The binder covers a patch where β-strands lie beside a helix on a nucleotide-binding universal stress protein of the UspA family, from Actinokineospora auranticolor. This surface mixes valine and leucine side chains with charged groups and exposed backbone. Everything said here about binding comes from computed structures and computed outcomes, not from measurements.

Target sequence: MGVPGAKDGVAVVVVGIDGSQSAMNAFAWATGLARREQARLVLVFVEALTNPAYWTGVSVAGAQEAAAAYVDELRLDATRYLDPIGVPWDVVHLRGDPARGLESVAEEVAADCVVIGRSHHGGRVARSLIAEAARPVVVVP

Starting binder, a nanobody (VHH): QVQLVESGGGLVQAGGSLRLSCAASGSTFIPLREGWYRQAPGKQRELVAAINILGKLNYADSVKGRFTLSRDNAKNTVYLQMNSLKPEDTAVYYCNVKSSGNYWGQGTQVTVSS

This is the structural model for those sequences.
Amino acid sequence: MGVPGAKDGVAVVVVGIDGSQSAMNAFAWATGLARREQARLVLVFVEALTNPAYWTGVSVAGAQEAAAAYVDELRLDATRYLDPIGVPWDVVHLRGDPARGLESVAEEVAADCVVIGRSHHGGRVARSLIAEAARPVVVVP
Amino acid sequence: QVQLVESGGGLVQAGGSLRLSCAASGSTFIPLREGWYRQAPGKQRELVAAINILGKLNYADSVKGRFTLSRDNAKNTVYLQMNSLKPEDTAVYYCNVKSSGNYWGQGTQVTVSS
Repeated sequence: MGVPGAKDGVAVVVVGIDGSQSAMNAFAWATGLARREQARLVLVFVEALTNPAYWTGVSVAGAQEAAAAYVDELRLDATRYLDPIGVPWDVVHLRGDPARGLESVAEEVAADCVVIGRSHHGGRVARSLIAEAARPVVVVP
Repeated sequence: QVQLVESGGGLVQAGGSLRLSCAASGSTFIPLREGWYRQAPGKQRELVAAINILGKLNYADSVKGRFTLSRDNAKNTVYLQMNSLKPEDTAVYYCNVKSSGNYWGQGTQVTVSS
């Protein structure tokens, strides 16, 4: 008798997207993992509150519109690149601290791992996630 | 920034039904999770039903089969259909939305009489 509902390995992969080259490298790595594991890929963009527009109030609407447009482009890219290879996906858009946002999503979707680029938001996101790691973290150069 | 308006509570006899509604305004982001919690006098607030961004439903064991969570995306509204109500379901029911922040409604009283 097999164990019903047991999926060894990876069912859900969260990947952090911030527009950097290392985030694109992380996306490529996470896509390969998700394809091989037949896992769902959750792309997470956290709109950082360190953007001066949020602190000054000037042009906050413009910054928010730009972020929303970027997220729309992420969805188009995911459709174009992930659908043909059979990787189910979602795109999540949050505002706040990137490390806390990534962890919040990972917890909510029961991610088996979190994949992030090594990009230098001063390495702080990777260090923060590792320091509080509730699940495997993969850092991609 | 996200405002939640609950409705649909009230007094009902055991075995009866109620439908709770929660209308959200202020944010266009798809939430990470939305649903309902409840708090009876002297008890901690507990999850009743929630749906996450992947569409996964989570019901408390005590309400499975009796309560149904649903969403009307056009109205940005979440519903809780409560059937076969028991006196033990008596509580204040709170709408909850989790996104960049964690938002709560003011609560709506549900009272189930014997």

Residues are numbered sequentially along each chain, not by an antibody scheme. In the starting model, the binder's CDR1 loop lies across target strand residues H93 to R95 and helix residues V105 and E108. CDR2 meets target R40, D90, V92, E108 and V109, while CDR3 reaches R95. Each mutant is compared with the parent sequence, meaning the best design so far.

Q: How does the binder fare with R33→Y/S99→V?

A: The calculation strongly disfavors this mutant, so the parent stays. In the parent, CDR1 residue R33 forms a salt bridge with target E108, and S99 in CDR3 grazes target L94. The mutant cannot be placed reliably. Losing the positive charge opposite E108 is a plausible cause, though neither mutation is isolated.

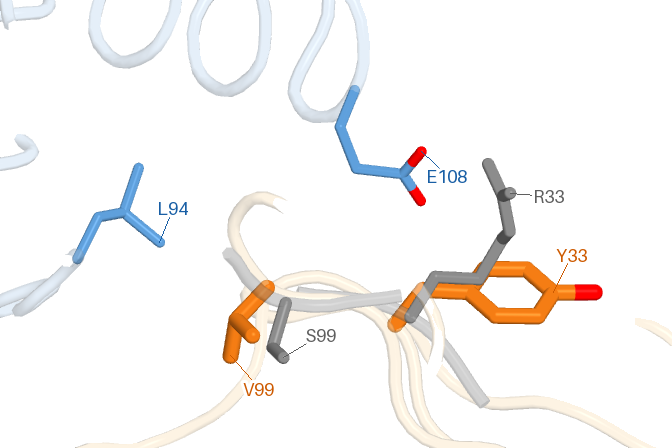
R33→Y/S99→V is shown near target L94 and E108, with old side chains gray, new ones orange and target residues blue. In every panel, a dashed line is a polar contact in that particular model; a bond that most other predictions lack is treated as absent in the text.

Q: What does F29→L do in CDR1?

A: The calculation has no real preference, and F29 is kept. Both side chains rest against target H93, L94 and R95, which suggests that the aromatic ring offers little that leucine cannot supply.

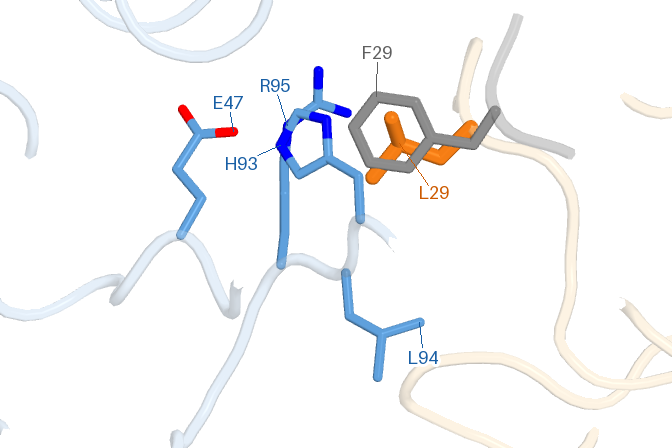
F29→L is shown with target E47, H93, L94 and R95.

Q: What follows from F29→S/L54→F?

A: The pair is heavily disfavored and is dropped. Binder F29 had lain along target H93 to R95, and L54 in CDR2 against target R40, D90 and V109, but now no dependable binding arrangement emerges. Serine may give up packing, phenylalanine may crowd its site, or both.

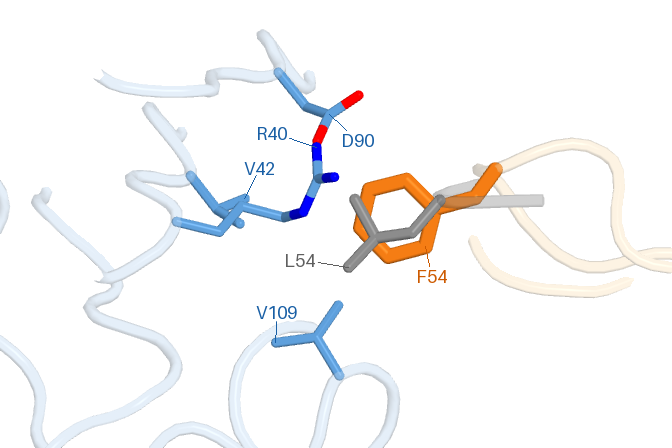
L54→F is shown among target R40, V42, D90 and V109.

Q: How is I30→T, in CDR1, judged?

A: It is favored by the calculation and becomes the parent sequence. Isoleucine made no lasting contact with the target. Threonine sits against target V92 and hydrogen bonds to the backbone of target H93, and the main chains of T30 and H93 also bond to each other. A small polar side chain probably suits this exposed strand, letting the loop pair with it.

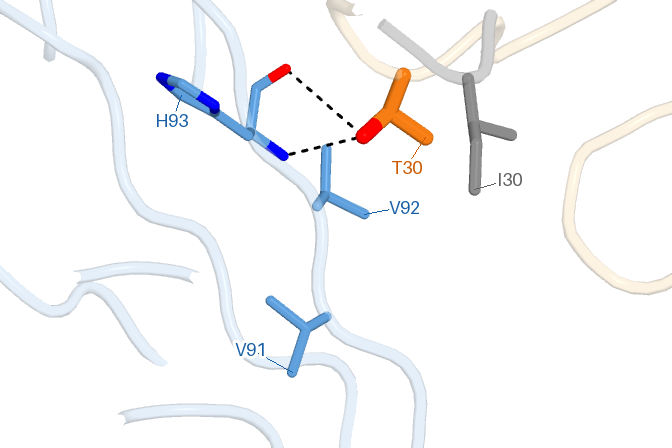
I30→T is shown beside target V91, V92 and H93.

Q: What happens with T28→G/F29→E, just before that threonine?

A: The calculation favors this mutant, and both mutations join T30 in the parent. Binder T28 had no consistent contact, whereas glycine brushes target H93 and R95. Glutamate at 29 gives up phenylalanine's packing against H93, keeps that against L94 and R95, and adds a hydrogen bond to the R95 backbone. That bond may help, as may glycine's flexibility, but this comparison cannot divide the credit.

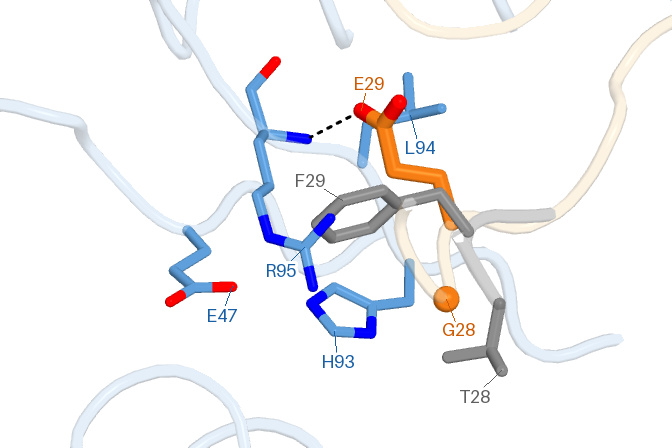
T28→G/F29→E is shown with target E47, H93, L94 and R95.

Q: What is the effect of L57→T in CDR2?

A: The prediction hardly moves, and L57 remains. Neither residue engages the target steadily, which probably explains the indifference.

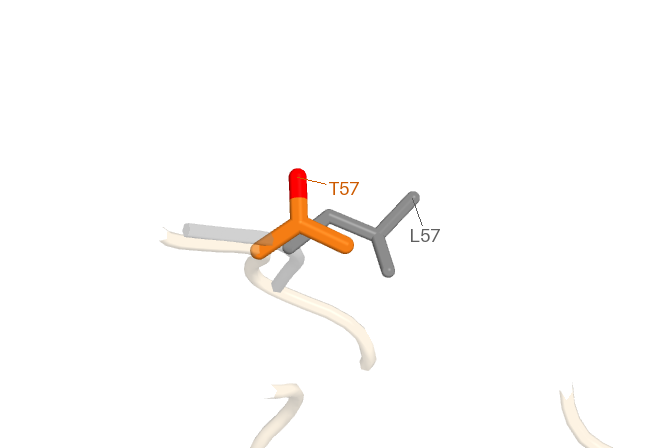
L57→T is shown with no target residue near enough to draw.

Q: How does L32→F/R33→T compare with the parent?

A: It is strongly disfavored and is not kept. Binder L32 nestles among target L94, S104, V105 and E108, spanning strand and helix, while R33 pairs with E108. The mutant yields no trustworthy pose. The ring could be too bulky for that space, and threonine removes the positive charge, so either mutation could be responsible.

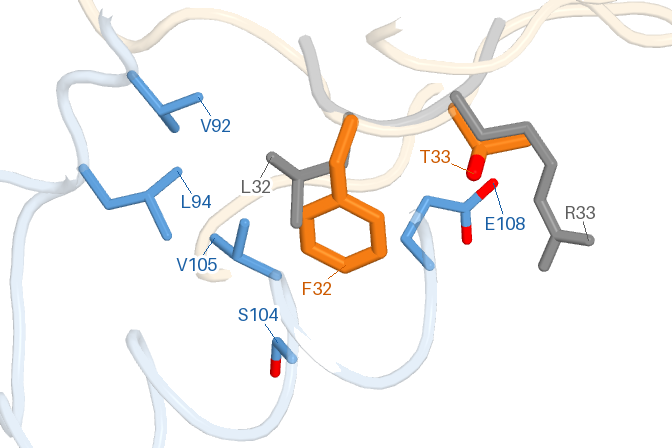
L32→F/R33→T is laid onto the parent's pose near target V92, L94, S104, V105 and E108.

Q: What comes of N52→A/L54→F in CDR2?

A: The calculation disfavors it by a wide margin, leaving the parent in place. Binder N52 had hydrogen bonded to the backbone of target E108, and L54 had leaned on target R40 and V109. The mutant's placement is uncertain. Alanine cannot make a side-chain hydrogen bond, and phenylalanine at 54 is again suspect, though again it is not tested alone.

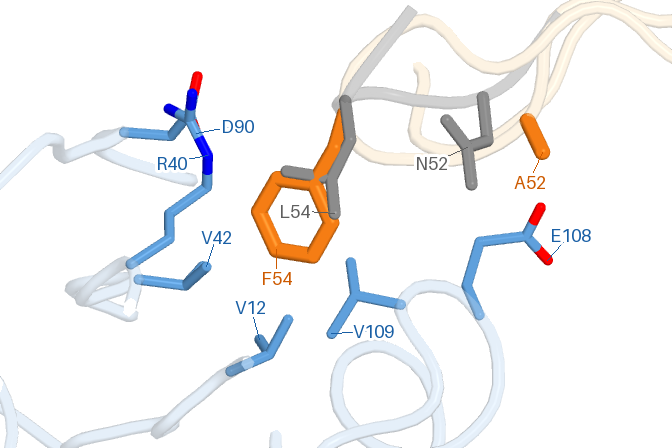
N52→A/L54→F is overlaid on the parent's pose, with target residues including R40, E108 and V109.

Q: How does S27→E fare in CDR1?

A: It is neither favored nor disfavored, so serine stays. The backbone of S27 hydrogen bonds to target R95, whereas glutamate only skims target Q64 and R95. Binder L32 also loses its packing against target E108. These contacts appear dispensable, or their loss is somehow offset.

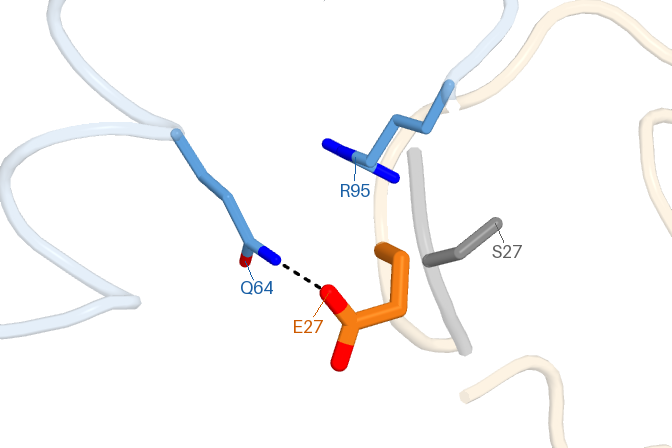
S27→E is shown near target Q64 and R95.

Q: What does K98→V/S99→W do in CDR3?

A: This mutant is disfavored and set aside. Binder K98 lightly touched target E108, and valine makes no steady contact. Tryptophan, for all its size, only grazes target L94 as serine did, and binder L32 no longer rests on E108. Removing a positive charge near that glutamate may matter, but such faint contacts do not settle the cause.

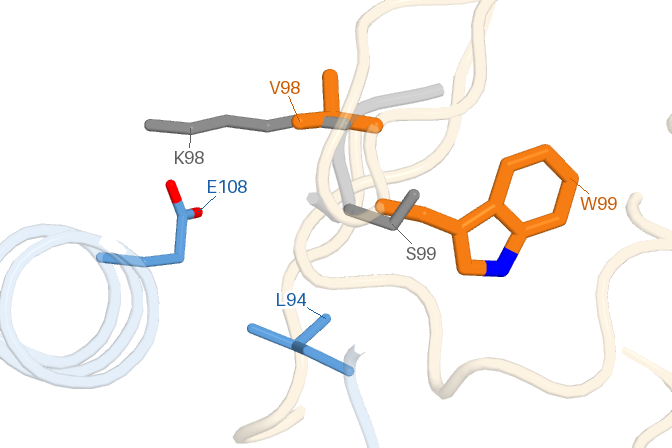
K98→V/S99→W is shown with target L94 and E108.

Q: What is the verdict on E29→I/R33→K?

A: The calculation disfavors it, and the parent is retained. Isoleucine lies against target H93, L94 and R95 without glutamate's hydrogen bond. Lysine still touches target E108 but does not form arginine's salt bridge, and binder L32 loses its packing there. Either missing polar interaction could account for the decline.

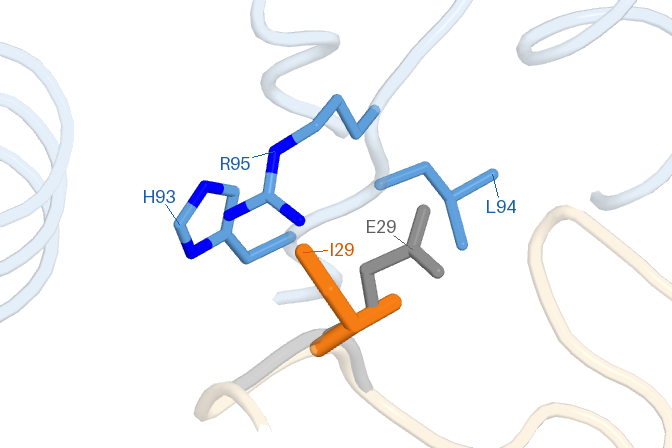
E29→I is shown against target H93, L94 and R95.

Q: How does the binder respond to L32→W/I53→L?

A: The mutant is sharply disfavored and goes no further. In the parent, L32 sits between target L94 and the helix, and I53 rests on target V109. No credible pose is found for the mutant. Tryptophan may overfill the space, although the altered branching at 53 could also contribute.

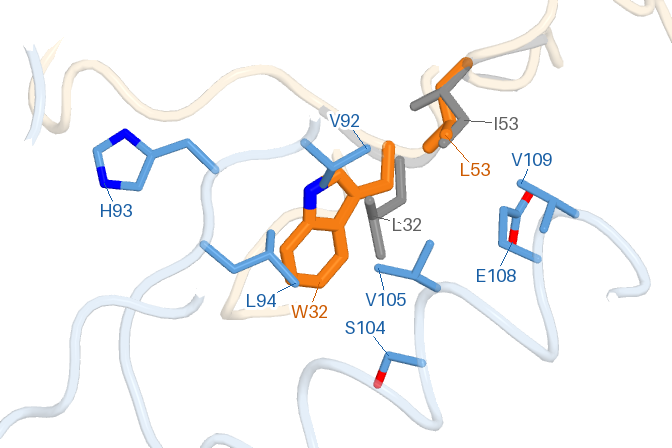
L32→W/I53→L is laid onto the parent's pose, with target residues including L94, V105 and V109.

Q: What results from T30→Y/S100→Q?

A: The calculation strongly disfavors the pair, and neither mutation is adopted. Binder T30 had bonded to the backbone of target H93, while S100 in CDR3 only brushed target L94 and R95. With no reliable model of the mutant complex, a reasonable guess is that bulky tyrosine disrupts the strand pairing, but glutamine cannot be cleared.

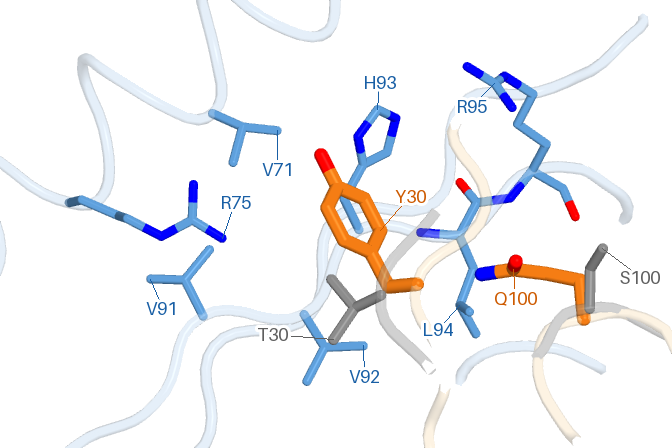
T30→Y/S100→Q is overlaid on the parent's pose, with target residues including R75 and V91 to R95.

Q: What does E29→I do on its own?

A: It is disfavored, so E29 stays. Isoleucine preserves the packing against target L94 and R95 but loses the hydrogen bond to the R95 backbone, suggesting that glutamate's polar character matters here. Because this mutation alone causes a decline, the earlier E29→I/R33→K result need not be due to lysine.

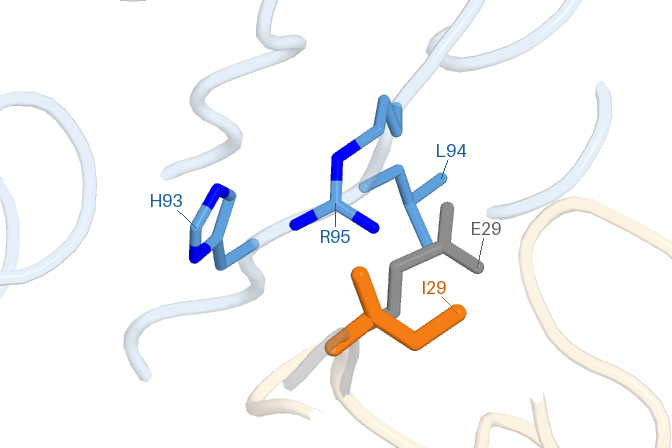
E29→I alone is shown with target H93, L94 and R95.

Q: Where does N52→R stand against the parent?

A: It is greatly disfavored by the calculation, and asparagine is kept. Arginine still touches target E108, but the hydrogen bond to that residue's backbone disappears and the binder sits differently. Although its charge complements glutamate, arginine is probably too long to reproduce asparagine's close fit.

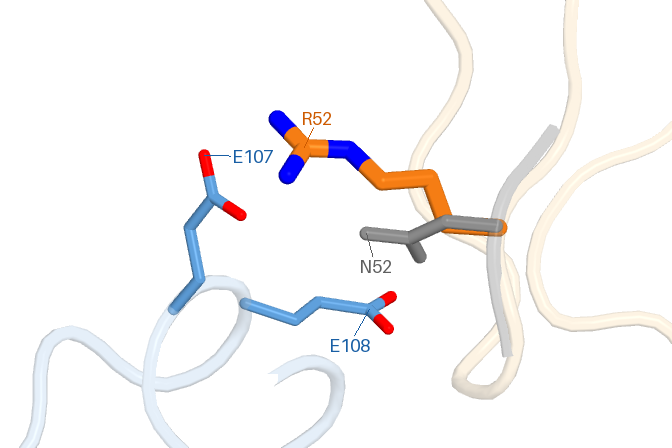
N52→R is shown near target E107 and E108, with the parent binder laid onto the mutant's pose.

Q: What is the outcome of G28→A in CDR1?

A: The calculation treats mutant and parent about equally, and G28 remains. Glycine skims target H93 and R95, while alanine skims only H93. Glycine's particular flexibility therefore seems unnecessary.

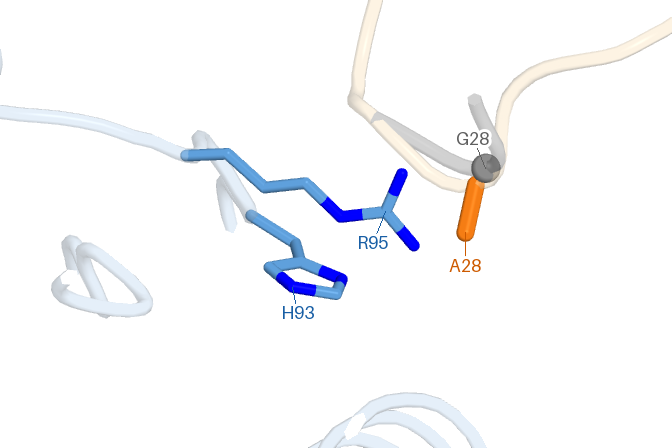
G28→A is shown beside target H93 and R95.

Q: How does S99→D fare in CDR3?

A: It comes out level with the parent, which is retained. Aspartate, like serine, makes only glancing contact with target L94, so the added charge probably lies too far toward the rim to matter.

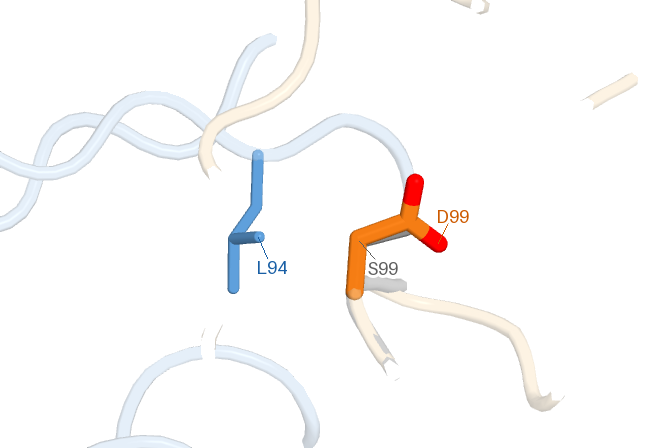
S99→D is shown near target L94.

The best design overall carries T28→G/F29→E/I30→T. The calculation favors it strongly over the starting nanobody, and its interface is predicted with confidence.

Final sequence: QVQLVESGGGLVQAGGSLRLSCAASGSGETPLREGWYRQAPGKQRELVAAINILGKLNYADSVKGRFTLSRDNAKNTVYLQMNSLKPEDTAVYYCNVKSSGNYWGQGTQVTVSS

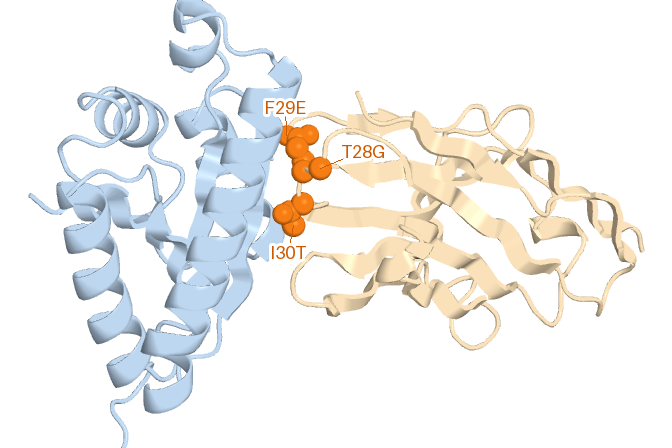
The final complex is shown with the target pale blue, the binder pale orange and the side chains that differ from the start as orange spheres.

Against this target, the predictions favor a binder that hydrogen bonds to the exposed strand while holding the adjacent helix. On the strand, they favor threonine at binder position 30, bonding to the backbone of target H93, and glutamate at 29, bonding to that of target R95. Hydrophobic packing alone at 29 does less well, and either glycine or alanine serves at 28.

Toward the helix, the favored design has leucine at 32 between target L94 and V105, positively charged arginine at 33 facing target E108, and compact, polar asparagine at 52 bonding to the E108 backbone. Aliphatic binder residues I53 and L54 cover target V109.

The predictions argue directly against isoleucine at 29 or 30 and arginine at 52. They also suggest avoiding aromatic residues at 30, 32 and 54 and the loss of positive charge at 33 or 98, although that evidence comes only from paired mutations. Binder positions 27, 57 and 99 tolerate the polar replacements tried, with no predicted gain.